# Tuning a nanobody against a redoxin domain-containing protein

The target, a redoxin domain-containing protein from Flavobacterium profundi: MHSKMKNNFILVFLLCNFCWSQNFDEGTGLSKLNVGDTIPEFKFTNLEGHLINSTEYSGKYIYINFFATWCEPCIREMKLIEKDIWEIHKSNSNFIILSFGREDTDDDIKKFINQRKFTFPIFPDKDRTIYNLFAVSFIPRNYIINPEGIIIYSEGGFYKEEFEKMKEKLNLLLSK

The starting nanobody, numbered sequentially along its chain: EVQLVESGGGLVQAGGSLRLSCVASGITISSHAMAWYRQPPGNERDWVATIKGGRTKYADSVKGRFTVSRDNAKNTLYLQMNSLEPEDTATYYCWDSWEDIWGQGTLVTVSS

Computed backbone of the complex, before any changes:
């Protein structure tokens, strides 16, 4: 008699091992800056042509998001960022989101904002100048920077469970 | 109350070893990225080592000599310092990324 029943216990165990062993970006070399590193000063231009220096945000918690306007996983994450982070914390003077469209032009970002109606700050990073300070490849990427300029959170890719952990972390830090 | 308390500092001869401990209370540190920093006399605070999950990262000046580890059952972060040099003289601080908090520091003095 031939049993066709697969050992579900073994399959579940293997899947659980992959889940438990999942590591993020740190240690892969794909992120140039990691938790504990101090971010460099950088400059960028908003859509009105005004030059902004990152040091203007010193003393705040800074959520840095890297996306591209064509990146569907990024856009799914940005909907959660709008609803679950920005809508909650946008009135907190100790917090800001800076979202950079990797290789997106000014026109790409203008069109994107008009179509998607996100309300947190979004900027072009046409030449990858800002992205290249932080990472080598892959989007989305998210970093949280403390008031001293130290990276306290760094993740590549979009994973719902990790988003929920990051959300819990921000709520804790900003409620102090 | 969330606290980090460092201990294990002291005076040691060059070439010697010390083990620093950082005991956390009020939080569970098992999944947190945690780090050691040091502040040499009259200088700014420098990064030494980070641990997150099973991964570790070290400043070039301490690679091969220092080892960061964590004992989750004791809620304690460790820094094993071997082959100590006079330039390792500093106050050593423990940092927790999740709470964004620092310990009070423990002084390590390495005599020549």

However plausible they look, all the structures and binding effects here are computed, not measured.

## Design 1: R55G

Can the R55G variant out-bind the starting nanobody?

Prediction: No, it ties. R55, in the binder's CDR2, hydrogen-bonds to the backbone of target G27. Glycine has no side chain and makes no lasting contact, so that bond seems dispensable. The starting design remains the current lead.

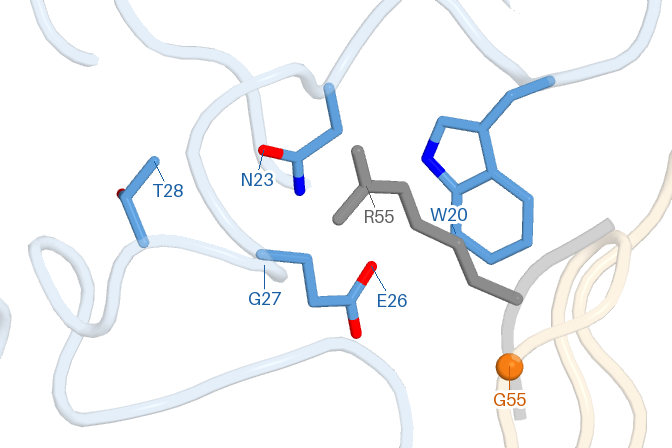
R55G near target E26 and G27, with the old side chain in gray, the new one in orange and target residues in blue. Here and below, any dashes link polar atoms that lie close in one sampled model; the discussion ignores those that don't recur across predictions.

## Design 2: R55N

Does R55N damage binding to the target?

Prediction: It doesn't; binding improves. The shorter, neutral asparagine gives up the bond to target G27 and only grazes E26 and G27, so the contacts don't explain the gain. R55N enters the current lead.

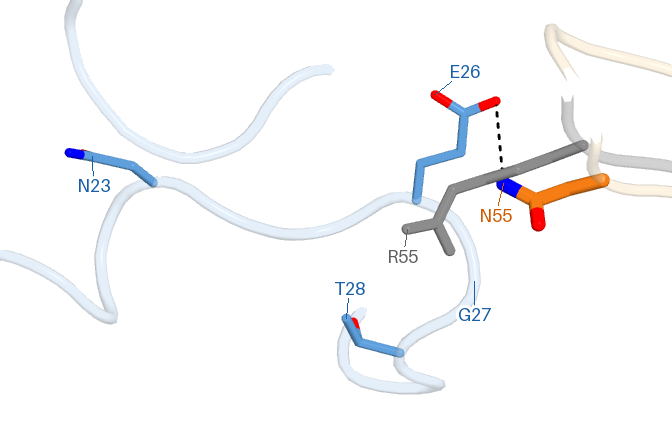
R55N beside target N23, E26, G27 and T28.

## Design 3: N55G/D100E

Would you expect N55G/D100E to loosen the binder's hold?

Prediction: Yes, it loosens greatly, and no reliable binding arrangement emerges. In the current lead, N55 hardly meets the target, whereas D100 in CDR3 hydrogen-bonds to target Y61 and N146. Glutamate keeps the charge but may overshoot those partners. Glycine was tolerated at 55 earlier, which casts suspicion on D100E without isolating it.

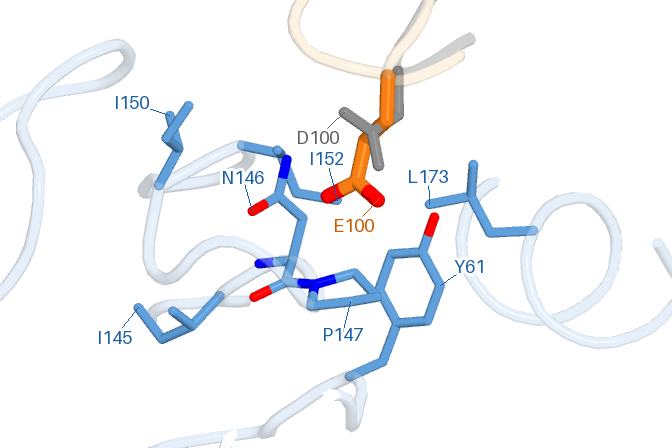
D100E, overlaid on the earlier design's pose, near target Y61 and N146.

## Design 4: W95P/E99G

Would W95P/E99G bind more weakly than the current lead, or more strongly?

Prediction: Much more weakly, most likely, with no dependable placement on the target. In CDR3, W95 rests against target V35, G36, I150 and I152, while E99 forms a salt bridge with target K176. Proline cannot cover that hydrophobic patch as tryptophan does, and glycine cannot pair with lysine. Either could also reshape the loop.

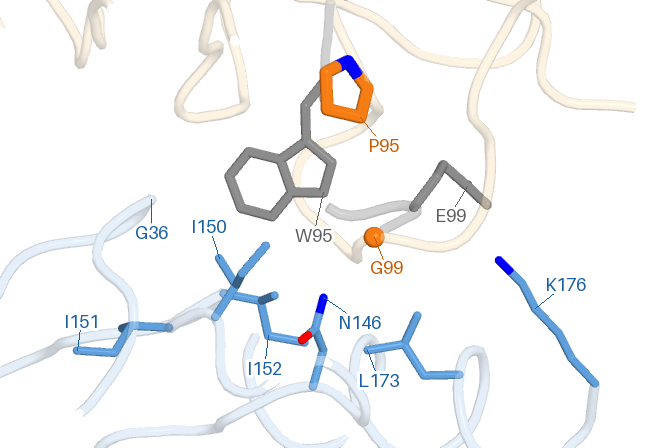
W95P/E99G, overlaid on the earlier design's pose, near target G36, I150, I152 and K176.

## Design 5: S97D

Where does S97D belong: stronger binder, weaker binder, or no change?

Prediction: Much weaker binder. S97 in CDR3 sits against target I152 and makes a backbone hydrogen bond with K169. With aspartate, the complex becomes uncertain. Pressing a larger, charged group against isoleucine is probably costly, even with a lysine nearby.

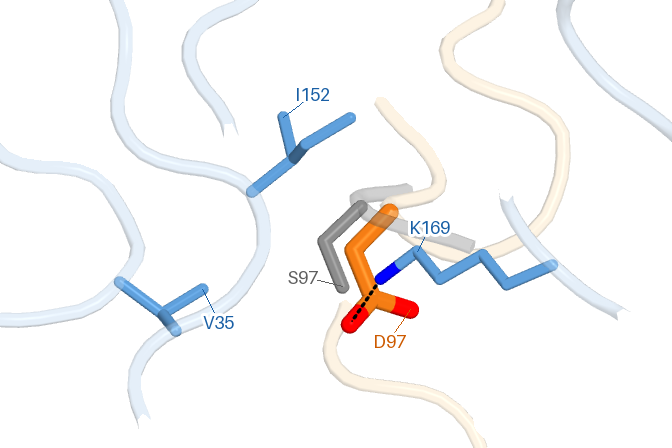
S97D among target V35, I152 and K169.

## Design 6: K57R

Can the K57R variant out-bind the current lead?

Prediction: Yes, it can. In the current lead, K57 of CDR2 merely brushes target N34. Arginine lies against N34, hydrogen-bonds to the V35 backbone and forms a salt bridge with D37. Its broad guanidinium group can serve several partners at once, which likely suits this loop. K57R is carried forward.

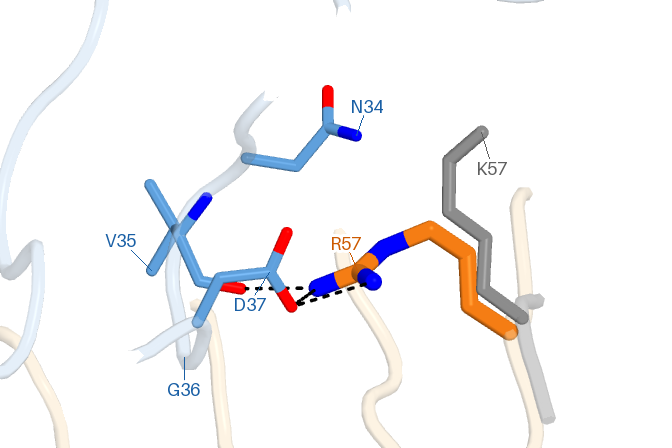
K57R beside the target loop from N34 to D37.

## Design 7: S97A

Does S97A harm binding?

Prediction: It doesn't; binding is stable. Serine's backbone hydrogen bond with target K169 gives way to alanine's contact with I152. Elsewhere, binder K52 meets target E26, and binder E99 pairs with K169. The hydroxyl appears unnecessary, but with no gain, the current lead keeps serine.

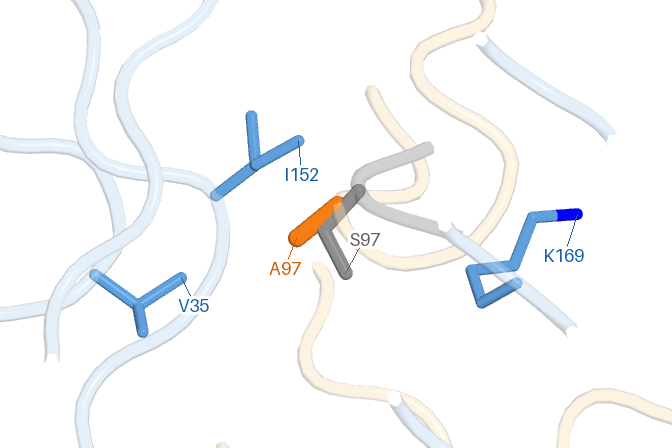
S97A among target V35, I152 and K169.

## Design 8: R57L/E99R

Would you expect R57L/E99R to weaken the grip on the target?

Prediction: Yes, severely, leaving no trustworthy pose. Leucine cannot reproduce R57's polar bonds to target V35 and D37, and arginine at 99 puts a positive charge where glutamate paired with target K176. Both changes look unfavorable, and their effects cannot be separated.

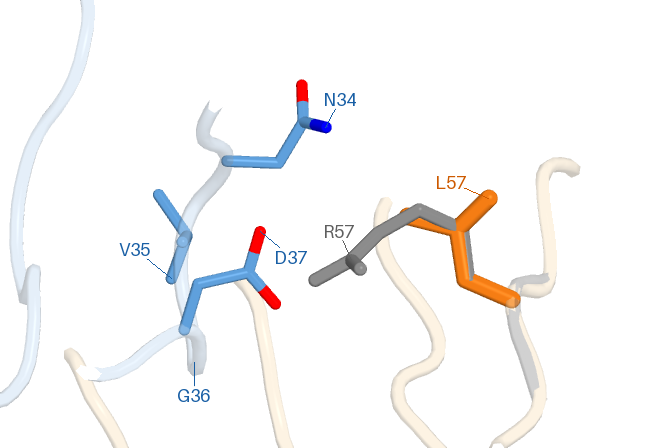
R57L, overlaid on the earlier design's pose, near target N34, V35 and D37.

## Design 9: I101T

Would the I101T variant be weaker than the current lead, or stronger?

Prediction: Weaker, most likely. Neither isoleucine nor threonine at this CDR3 position keeps steady contact with the target, and binder K52 even gains a salt bridge to target E26. The contacts leave the loss unexplained, though isoleucine may help support the loop's shape.

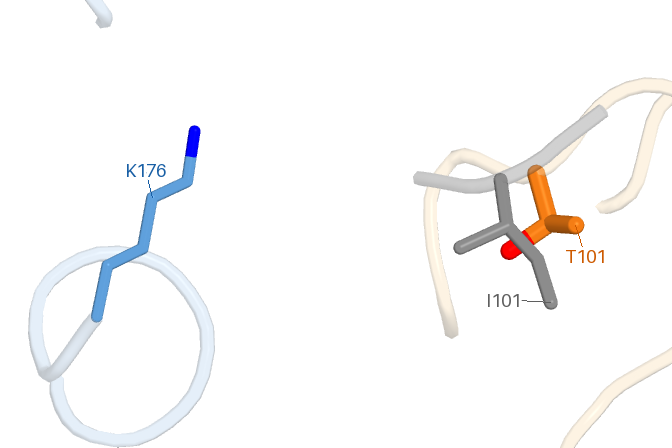
I101T with target K176.

## Design 10: T50I/D100E

Is T50I/D100E a stronger binder, a weaker binder, or no different?

Prediction: A far weaker binder, with no convincing placement. T50 in CDR2 only skims target V35 and G36, and a bulkier isoleucine might crowd them. Glutamate may again disturb D100's bonds to target Y61 and N146. Both designs containing D100E fare badly, although each carries a second mutation.

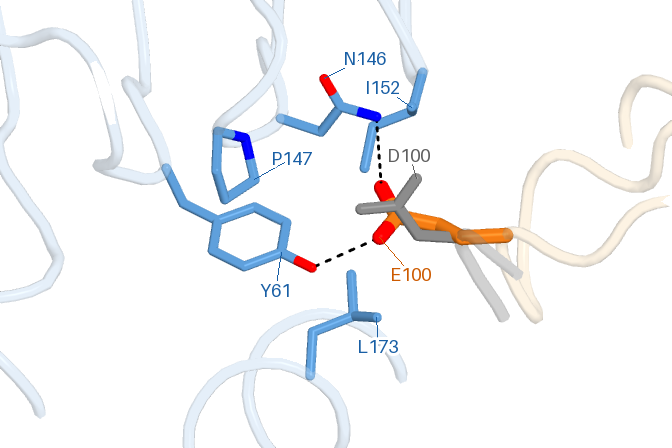
D100E near target Y61, N146 and P147.

## Design 11: S97Y

Can S97Y bind better than the current lead?

Prediction: No, it falls far short. Serine makes a backbone hydrogen bond with target K169, but with tyrosine the binding arrangement cannot be settled. Since serine and alanine are tolerated while aspartate and tyrosine are not, the space beside target I152 probably admits only small side chains.

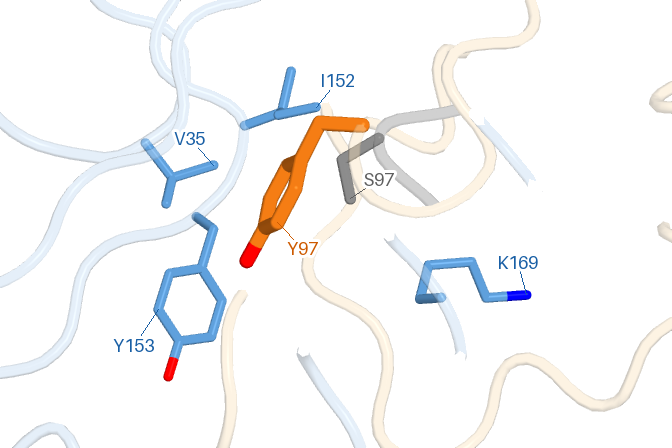
S97Y among target V35, I152, Y153 and K169.

## Design 12: R57F

Does R57F damage binding?

Prediction: It does; binding suffers badly, and the nanobody's position becomes uncertain. Phenylalanine might lie against target N34, but it can neither donate arginine's hydrogen bond to the V35 backbone nor pair with D37. Bulk alone seems insufficient here.

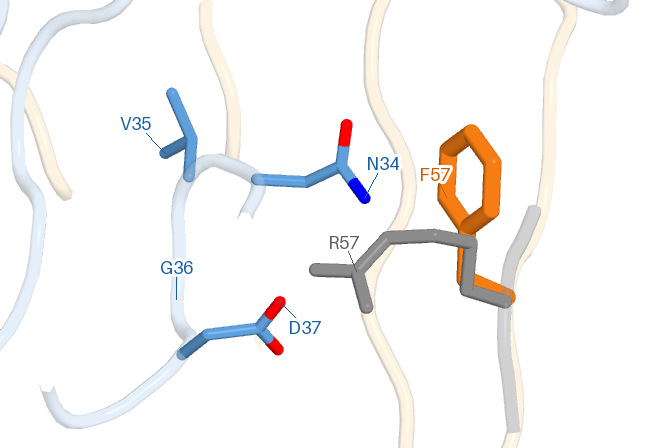
R57F, overlaid on the earlier design's pose, near target N34, V35 and D37.

## Design 13: D100Y

Would you expect D100Y to loosen the binder's hold?

Prediction: Yes, it loosens drastically, and no credible pose remains. Tyrosine can form hydrogen bonds, but its large, neutral ring is probably a poor replacement for the compact carboxylate that engages target Y61 and N146. This single mutation shows that position 100 is sensitive by itself.

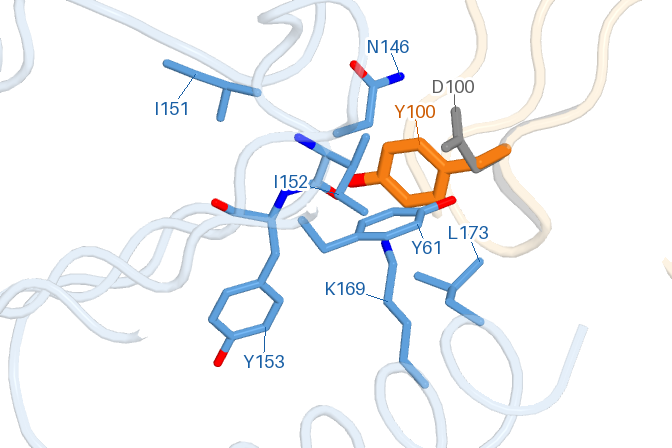
D100Y, overlaid on the earlier design's pose, near target Y61, N146 and I152.

## Design 14: H32Y

Would H32Y bind more weakly than the current lead, or more strongly?

Prediction: More strongly, most likely. H32 in CDR1 has no consistent contact with the target. Tyrosine settles against target V35, Y153 and E155, and hydrogen-bonds to E155 and the S154 backbone. Binder K52 also gains salt bridges to target E26 and E155. A longer ring tipped with a hydroxyl seems well matched to this partly hydrophobic, partly polar surface. H32Y joins the current lead.

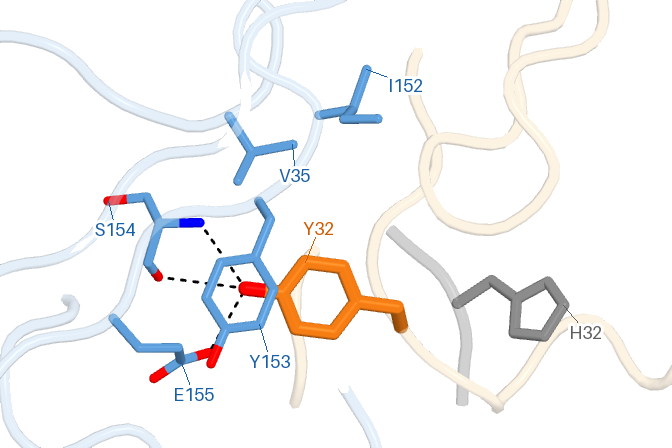
H32Y beside target V35, Y153, S154 and E155.

## Design 15: R57F with Y32 in place

Which bin does R57F fall into now: stronger, weaker, or no change?

Prediction: Much weaker. Phenylalanine makes only glancing contact with target E26 and N34, and arginine's bonds to V35 and D37 are gone. Binder T50 picks up a hydrogen bond to the V35 backbone, but apparently neither this nor Y32 makes up for the loss.

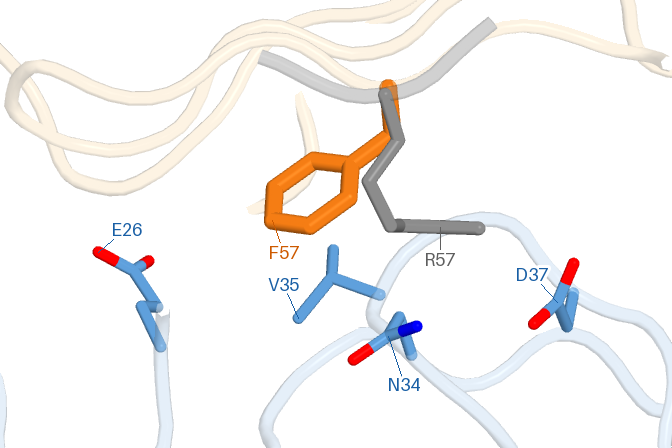
R57F near target E26, N34, V35 and D37.

## Design 16: S97A/E99V

Can the S97A/E99V variant out-bind the current lead?

Prediction: Yes, it can. Alanine keeps serine's contact with target I152 and adds a backbone hydrogen bond with K169. Valine gives up E99's salt bridge, here with K169, and lightly touches target K169, L172 and L173. A nonpolar side chain may suit those helix leucines. S97A alone tied in an earlier background, but E99V is never tried alone, so the credit stays with the pair. Both are carried forward.

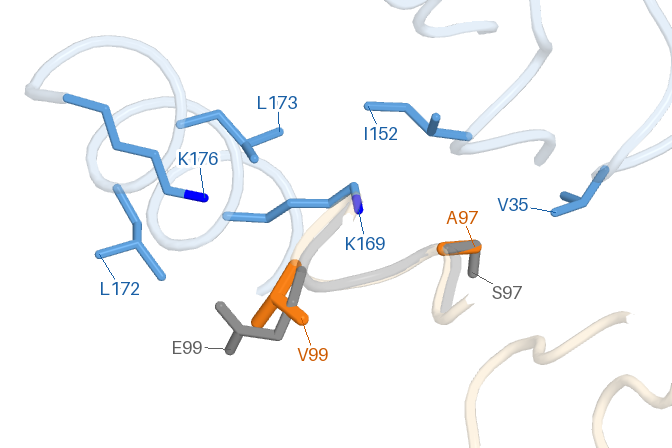
S97A/E99V near target I152, K169, L172 and L173.

## Design 17: A97S/W98Y

Does A97S/W98Y hurt binding?

Prediction: It does; binding suffers greatly. Serine keeps the backbone bond with target K169 but loses alanine's contact with I152. W98 lies against target Y153, K165 and K169 and makes its own backbone bond with K169, whereas the smaller tyrosine only rests on K169. Binder Y32 also loses its contacts with target V35, Y153 and S154. Serine was tolerated before, so W98Y is the likelier cause, though it is not isolated.

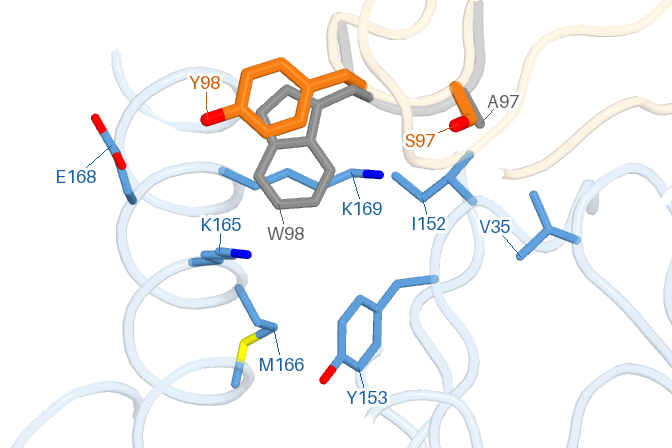
A97S/W98Y near target I152, Y153, K165 and K169.

## The resulting nanobody

The best overall is design 16, which carries H32Y/R55N/K57R/S97A/E99V. It is predicted to bind far better than the starting nanobody, and its interface is modelled with confidence.

Its sequence: EVQLVESGGGLVQAGGSLRLSCVASGITISSYAMAWYRQPPGNERDWVATIKGGNTRYADSVKGRFTVSRDNAKNTLYLQMNSLEPEDTATYYCWDAWVDIWGQGTLVTVSS

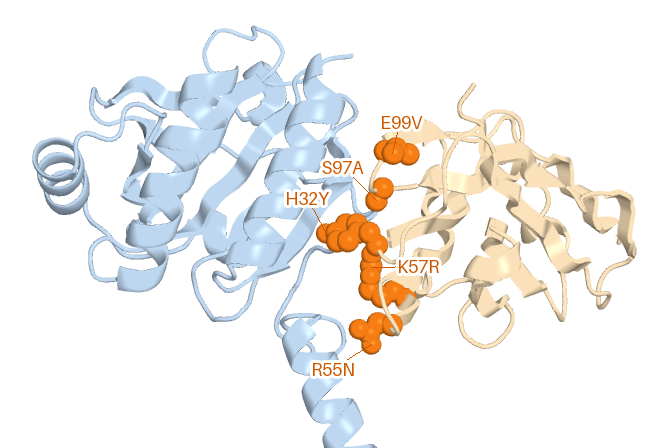
The whole final complex, with the target in pale blue, the binder in pale orange and the side chains that differ from the start as orange spheres.

## What this target wants from a binder

The predictions favor aromatic cover for the target's hydrophobic surface. Binder W95 spans target V35, G36, I150 and I152, with binder A33 and W102 alongside, and W98 lies against target Y153, K165 and K169. Tyrosine at binder position 32 combines packing with hydrogen bonds to target S154 and E155.

Around this core, they favor well-placed polar groups: arginine at 57 for target D37 and the V35 backbone, and aspartate at 100 for target Y61 and N146. Binder K52 pairs with target E26 and E155, binder R45 pairs with E148, and binder Y37 bonds to the G36 backbone, though no mutation tests these three.

Position 97 appears to need a small, uncharged residue. Alanine there does well with valine at 99, so a salt bridge from 99 seems optional. Asparagine at 55 and isoleucine at 101 are preferred for reasons the contacts don't reveal.

The predictions argue against hydrophobic replacements for R57, bulk or charge at 97, and longer or larger side chains at 100. They also discourage replacing W95 or W98, although that evidence comes only from paired mutations.